# Mutating a minibinder against a phage tail assembly protein

The starting design is a helical minibinder of 84 residues that sits against a largely helical surface of a phage tail assembly protein.

Target sequence: MEQKEIILDTPIQRGETTISSLIVRSPKKAAHLRGLNTMDIVQMNVDTLIKLLPRITDLTEKEVGDMDPADLLKAGVVVVGFLMGSQQEAYLTA

Starting design: SRELQEEYAQAFEMTLKSMGSKEAQELAEVLRLFLEGEDEKAMALLKKTQKEIEANKDGPNAQALKNQSLILQAMIETQQAANQ

Modelled complex:
């Protein structure tokens, strides 16, 4: 299963636990994308990312909503890259 | 799936075209070059465009252009690593 670890500029506090990195998984199920607009995702709309990331990371929606904006962007770039991945291969083999 | 990936690539291209700026047009060309397998040309143009985006960071859509350029960079770098 495709995934990527990103290092958080601003670690997330979860009780006494400090989360300093985040595993972002490729959205492989329809449930991961349910109710989300394709254009909003590729434009990295903040409200949309706050709904998407809890489905493909170990963070809750509240924790994602409290992320440093720079870290939210890092996660968004990874997700859109997963969704657009293999486009070159499909293009060349068609 | 391939159909889903194509949908996202098309949405990405439409987003760029809707901005209408020179930088957005250049990023759309980066995507075209990448899809045609011209990874080195795509990366070269991307780096040039990223400098232009930074030089005009107070302009309209500057943050959106920066975000889109980072996505393209990640895609090209991932493909280049896979080709090793």
């Amino acid at each position: 299963m495709e995934q990527k670890e990103i290092i958080l500029d601003t670690p997330i506090q979860r009780g006494e636990t400090t989360i300093s990195s985040l595993i972002v998984r490729s959205p492989k199920k329809a449930a991961h994308l349910r109710g989300l607009n394709t254009m909003d995702i590729v434009q990295m709309n903040v409200d949309t990312l706050i709904k998407l990331l809890p489905r493909i990371t170990d963070l809750t929606e509240k924790e994602v909503g409290d992320m440093d904006p720079a870290d939210l962007l890092k996660a968004g770039v990874v997700v859109v890259g997963f969704l657009m991945g293999s486009q070159q291969e499909a293009y060349l083999t068609a | 799936s391939r159909e889903l990936q194509e949908e996202y690539a098309q949405a990405f291209e439409m987003t760029l075209k809707s901005m209408g700026s020179k930088e957005a047009q250049e990023l759309a060309e980066v995507l075209r070059l990448f899809l045609e397998g011209e990874d080195e040309k795509a990366m070269a143009l991307l780096k040039k465009t990223q400098k232009e985006i930074e030089a005009n960071k107070d302009g309209p859509n500057a943050q959106a252009l920066k975000n889109q350029s980072l996505i393209l960079q990640a895609m090209i770098e991932t493909q280049q690593a896979a080709n090793q």

The binder's first helix lays Tyr8 against target Thr38, Ile41, Val42 and Leu83, while Glu7 and Thr15 hydrogen-bond to target Thr38 and Gln43. Its fourth helix sets Ile71 against target Met44, Val77 and Val80. Between these helices, binder Phe34, Leu35, Glu36 and Asp39 meet target Gln87, Gln88 and Tyr91.

Every structure and change in binding here is computed, not measured. Each step mutates the incumbent, the best design so far, and its mutations carry forward only if the variant ranks higher.

## Step 1: T15K and E36I

Q: Would T15K with E36I strengthen the binder's grip?

A: No, the predicted grip weakens. In the incumbent, Thr15 hydrogen-bonds to target Gln43 and Glu36 rests on target Tyr91. The variant has no reliable pose, and neither mutation can be blamed alone.

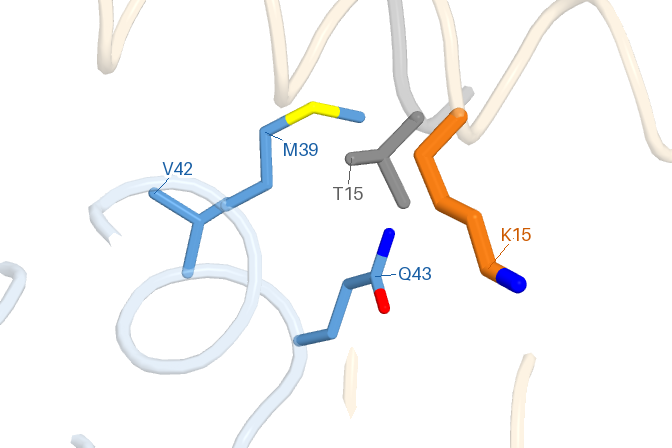
T15K near target Met39, Val42 and Gln43, with the old side chain gray, the new one orange and target residues blue. Each close-up shows one of several predicted models, with close polar atoms joined by dashes; some don't hold up in repeat predictions, and the text doesn't count them.

## Step 2: E7W

Q: Does E7W make a stronger binder, a weaker binder or no change?

A: A weaker binder, by prediction. The variant cannot be placed confidently, but the bulky indole probably fails to replace the hydrogen bond from binder Glu7 to target Thr38.

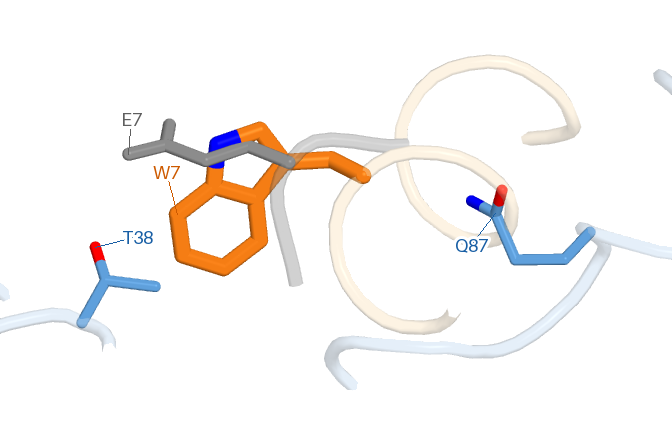
E7W laid onto the incumbent's pose, with target Thr38 and Gln87.

## Step 3: E36Q and D39T

Q: Would E36Q with D39T be preferred over the incumbent?

A: No, they are expected to bind about equally, so the incumbent stays. Binder position 36 leaves target Tyr91, and position 39 loses its hydrogen bond to target Gln88. Binder Gln5 and Leu35 also release target Gln87 and Tyr91, respectively, suggesting that these contacts are dispensable.

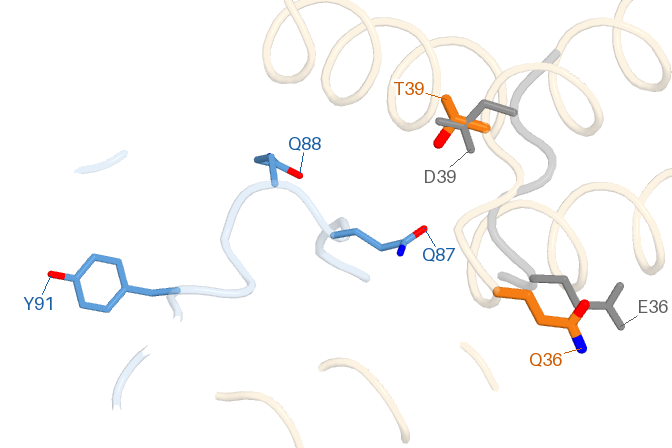
E36Q and D39T with target Gln87, Gln88 and Tyr91.

## Step 4: A11V, A74I and Q79E

Q: Do A11V, A74I and Q79E leave binding unchanged?

A: Yes, modelled binding is about the same, and none is kept. Val11 adds target Met39, and Ile74 reaches target Val77, Val78, Gly81 and Phe82. However, position 79 leaves target Gln88, and binder Thr15 and Gln68 lose their hydrogen bonds. The nonpolar gains and polar losses may cancel.

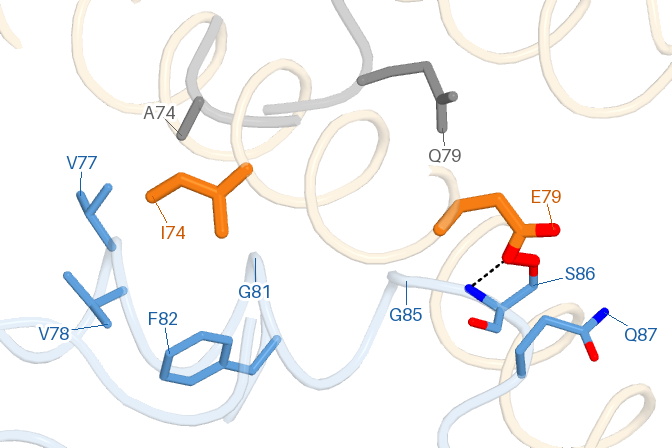
A74I and Q79E with target Val77, Val78, Gly81, Phe82 and Gly85 to Gln87.

## Step 5: F34N and Q68W

Q: Which binds more strongly, the incumbent or the variant with F34N and Q68W?

A: The incumbent, by prediction. Its Phe34 touches target Gln88 and makes a backbone hydrogen bond there, while its Gln68 bonds to the backbone of target Val42. Tryptophan may be too large at 68, but the variant's pose is too uncertain to tell.

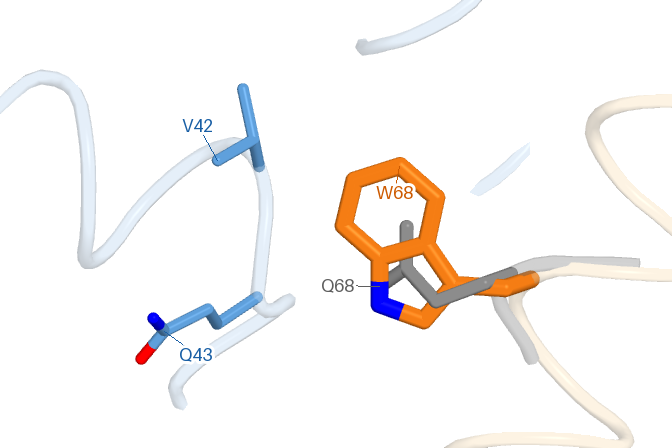
Q68W laid onto the incumbent's pose, with target Val42 and Gln43.

## Step 6: R2L

Q: How does R2L change binding?

A: It boosts predicted binding and joins the incumbent. Leu2, at the start of the first helix, rests on target Ala90 as arginine does, and a nonpolar side chain plausibly suits that methyl group better. Elsewhere, binder Leu31 gains target Met84, while binder Gln79 loosens from target Gln88.

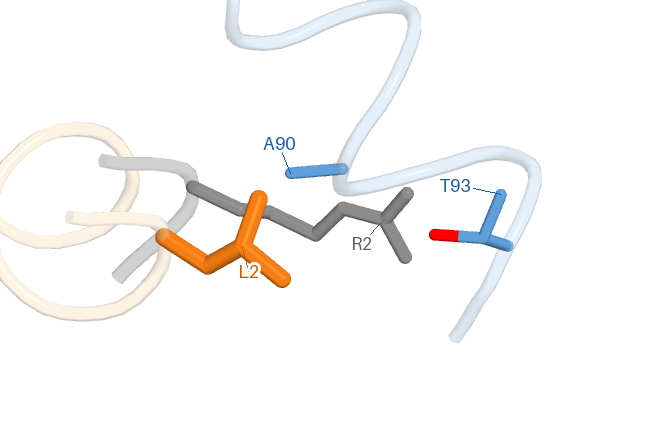
R2L with target Ala90 and Thr93.

## Step 7: E7Q, Q68A and T78E

Q: Would E7Q, Q68A and T78E tighten the binder's hold?

A: No, the computed hold weakens. Gln7 loses the hydrogen bond and packing with target Thr38, Ala68 gives up a faint contact with target Val42, and Glu78 only grazes target Met1. Together with E7W, this suggests that glutamate matters at 7, though it is not isolated here.

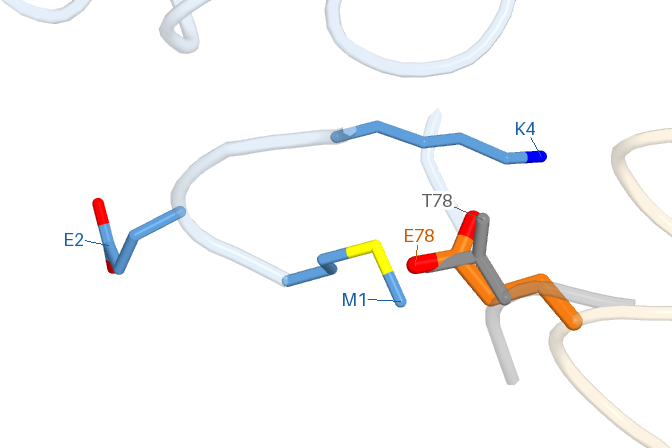
T78E with target Met1, Glu2 and Lys4.

## Step 8: I71M

Q: Where does I71M belong: stronger binder, weaker binder or no change?

A: A far weaker binder, as modelled. Ile71 nestles against target Met44, Val77 and Val80, and the methionine variant has no dependable pose. Both residues are hydrophobic, so this patch seems to need isoleucine's compact, branched shape.

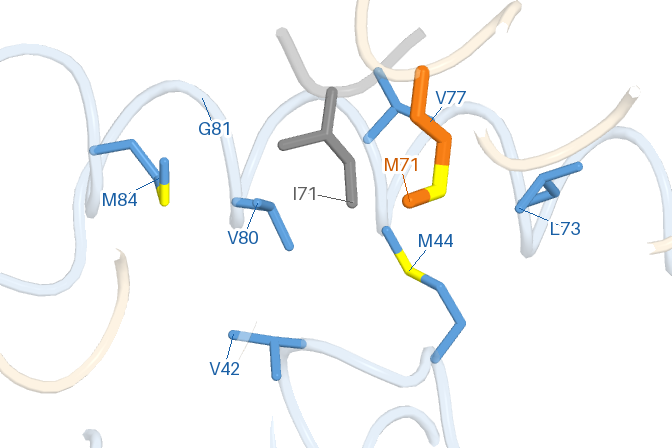
I71M with target residues including Met44, Val77 and Val80.

## Step 9: L35I and D39H

Q: Would L35I with D39H be preferred for engaging the target?

A: No, the incumbent is predicted to bind far better. Its Leu35 lies against target Gln87, and its Asp39 hydrogen-bonds to target Gln88. The variant cannot be positioned reliably. Step 3 loses that bond harmlessly, so its loss alone would not explain this drop.

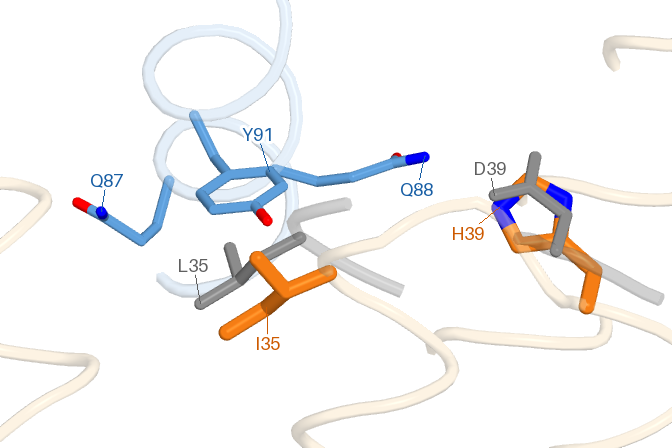
L35I and D39H with target Gln87, Gln88 and Tyr91.

## Step 10: E36W and I71Y

Q: Do E36W and I71Y leave binding unchanged?

A: No, predicted binding falls sharply, with no trustworthy pose. Large aromatics replace binder Glu36, beside target Tyr91, and binder Ile71, in the hydrophobic patch. Given I71M, crowding at 71 is the likelier cause.

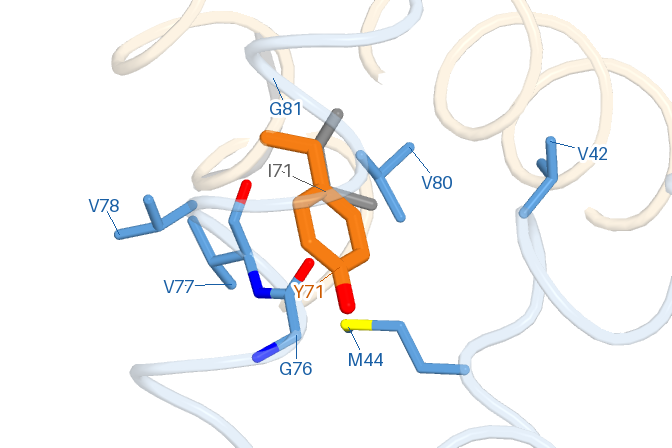
I71Y laid onto the incumbent's pose, with target residues including Met44, Val77 and Val80.

## Step 11: E6I, Y8L and Q79R

Q: How does the variant with E6I, Y8L and Q79R rank against the incumbent?

A: The incumbent is expected to bind more strongly. Leu8 keeps target Thr38 and Leu83 and adds Met84, but loses target Leu33, Ile41 and Val42. Position 6 loses a backbone hydrogen bond to target Gln87, and Arg79 merely brushes target Gly85. Leucine may cover too little of the tyrosine's patch, although contacts also shift elsewhere.

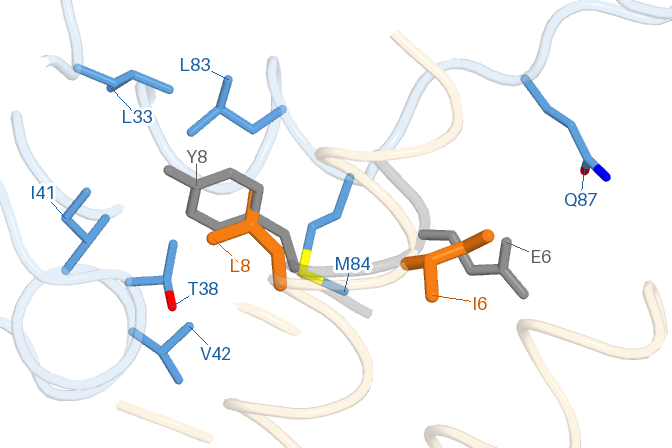
Y8L and E6I with target Leu33, Thr38, Ile41, Val42, Leu83, Met84 and Gln87.

## Step 12: A11V, L35M and E36I

Q: Briefly, what do A11V, L35M and E36I do to binding?

A: They erode predicted binding. Val11 adds target Thr38 and Met39, Met35 leaves target Gln87, and Ile36 stays on target Tyr91. Meanwhile, binder Leu4 and Glu7 lose target Leu33 and Thr38, so a disturbed first helix may outweigh the added packing.

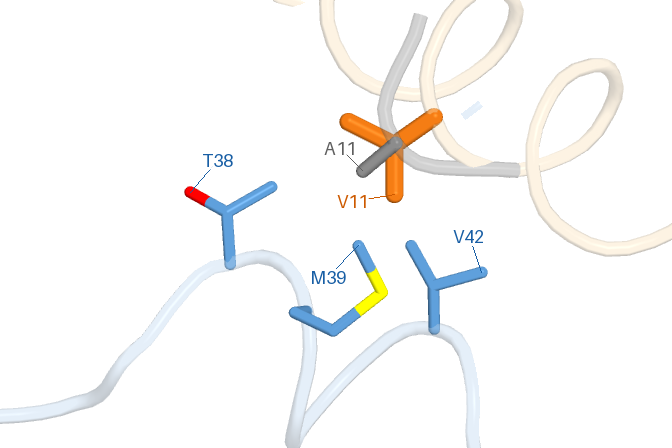
A11V with target Thr38, Met39 and Val42.

## Step 13: Q5L and G37Q

Q: Would Q5L with G37Q strengthen the grip?

A: No, the modelled grip is much weaker and the pose uncertain. In the incumbent, Gln5 hydrogen-bonds to target Ser86, which a leucine side chain cannot do. Binder Gly37 hardly meets target Gln88, but its loop may need glycine's flexibility. Either mutation could be responsible.

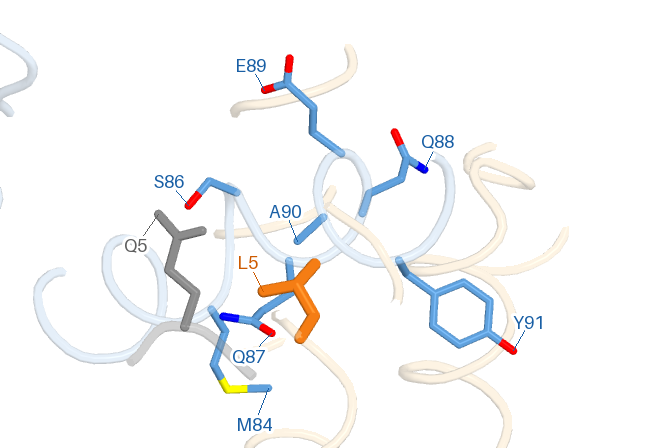
Q5L laid onto the incumbent's pose, with target Met84 and Ser86 to Tyr91.

## Step 14: L35I, A64K and A74E

Q: Do L35I, A64K and A74E give a stronger binder, a weaker binder or no change?

A: A far stronger binder, by prediction, and all three carry forward. Where Ala74 only skims target Val77, Glu74 packs against it and forms a salt bridge with target Lys4. Ile35 keeps target Gln87 and adds Tyr91, while binder position 64 still makes no lasting contact. The charge pair is a plausible cause, but no variant isolates it.

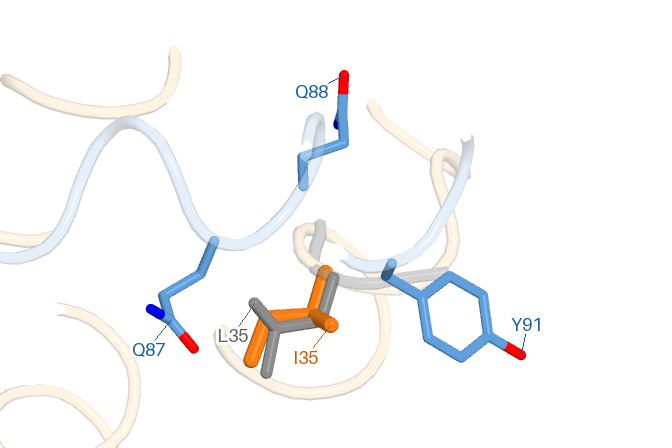
L35I with target Gln87, Gln88 and Tyr91.

## Step 15: L4V, F34L and I71E

Q: Would the variant with L4V, F34L and I71E be preferred over the incumbent?

A: No, the incumbent's computed binding is far better. Its Leu4 meets target Leu33, its Phe34 target Gln88, and its Ile71 the hydrophobic patch. The variant lacks a credible pose, perhaps chiefly because burying a charge at 71 is costly.

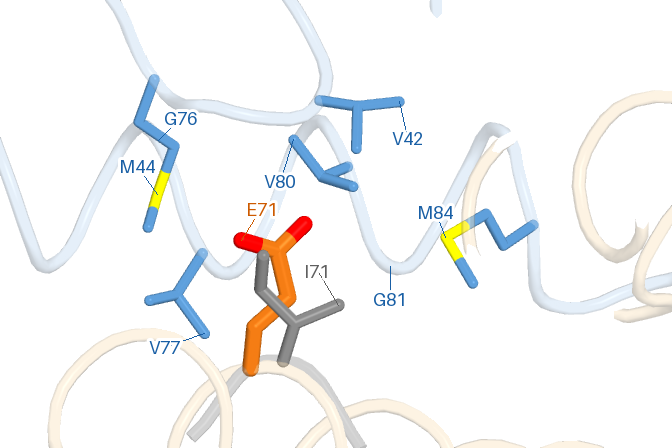
I71E laid onto the incumbent's pose, with target residues including Met44, Val77 and Val80.

## Step 16: F34L and E74D

Q: Do F34L and E74D leave binding unchanged?

A: No, predicted binding goes up, and both are kept. The shorter Asp74 retains the salt bridge to target Lys4 and contact with target Val77, while binder Met75 gains target Gly81. Leu34 lets go of target Gln88, binder Ile35 loses its contacts, and binder Gln5 loses its backbone bond to target Gln87. The fourth helix may sit more snugly, but the contacts do not clearly explain the gain.

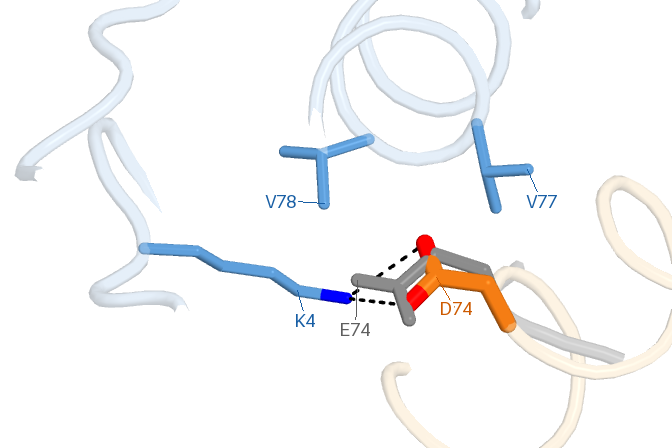
E74D with target Lys4, Val77 and Val78.

## Step 17: Y8Q, D74E and Q79I

Q: Which binds more strongly, the incumbent or the variant with Y8Q, D74E and Q79I?

A: The incumbent, by a wide predicted margin. The variant has no secure pose. Glutamate at 74 is tolerated in step 14, and binder Gln79 has no stable contact to lose. Suspicion therefore falls on replacing the ring of binder Tyr8 with a polar amide against mostly nonpolar neighbors.

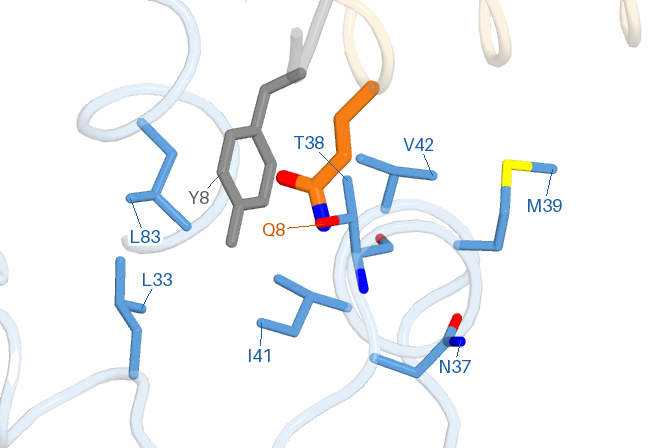
Y8Q laid onto the incumbent's pose, with target residues including Thr38, Ile41, Val42 and Leu83.

## Step 18: Q5L, Y8M and L70K

Q: In short, how do Q5L, Y8M and L70K change binding?

A: They severely erode modelled binding and leave the pose unresolved. In the incumbent, Gln5 now hydrogen-bonds to target Gln88, Tyr8 covers its usual patch, and Leu70 lightly touches target Leu73 and Val77. Earlier steps point toward positions 5 and 8, though a charge at 70 could also hurt.

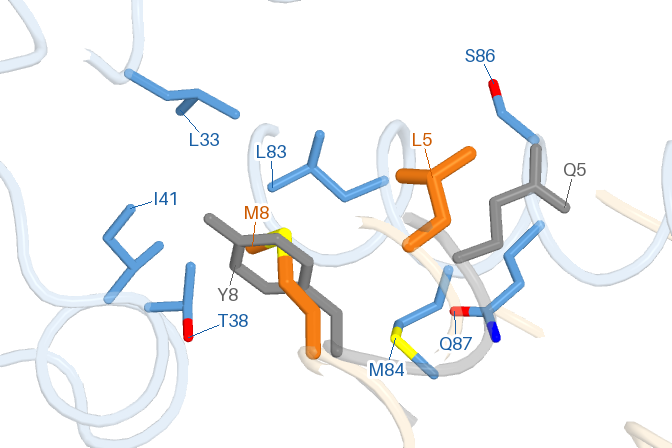
Y8M and Q5L with target Leu33, Thr38, Ile41, Leu83, Met84, Ser86 and Gln87.

## What this target wants from a binder

The best design, from step 16, differs from the start by R2L, F34L, L35I, A64K and A74D. It is predicted to bind far better, with a confidently modelled interface.

Best design: SLELQEEYAQAFEMTLKSMGSKEAQELAEVLRLLIEGEDEKAMALLKKTQKEIEANKDGPNAQKLKNQSLILQDMIETQQAANQ

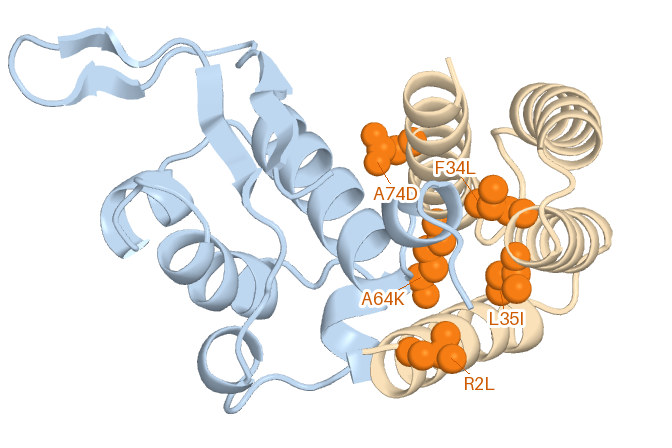
The whole complex, with the target pale blue, the binder pale orange and side chains that differ from the start as orange spheres.

The predictions favor an interface carried by the binder's first and fourth helices. At its center, aromatic Tyr8 covers target Thr38, Ile41, Val42 and Leu83, and branched Ile71 fits against target Met44, Val77 and Val80. Binder Phe12 and Met75, never varied here, both rest on target Met84.

Around that center, they favor designs with Glu7 bonding to target Thr38, a polar Gln5, and an acidic residue at 74 facing target Lys4. Leucine at binder position 2 is the only gain traced to a single mutation, although it makes no steady contact in the best design.

They disfavor longer, aromatic or charged replacements for binder Ile71, loss of the ring at 8, and removal of Glu7 or Gln5, though much of this evidence comes from combined mutations. Extra nonpolar packing brings no predicted benefit in the variants that give up hydrogen bonds along the way.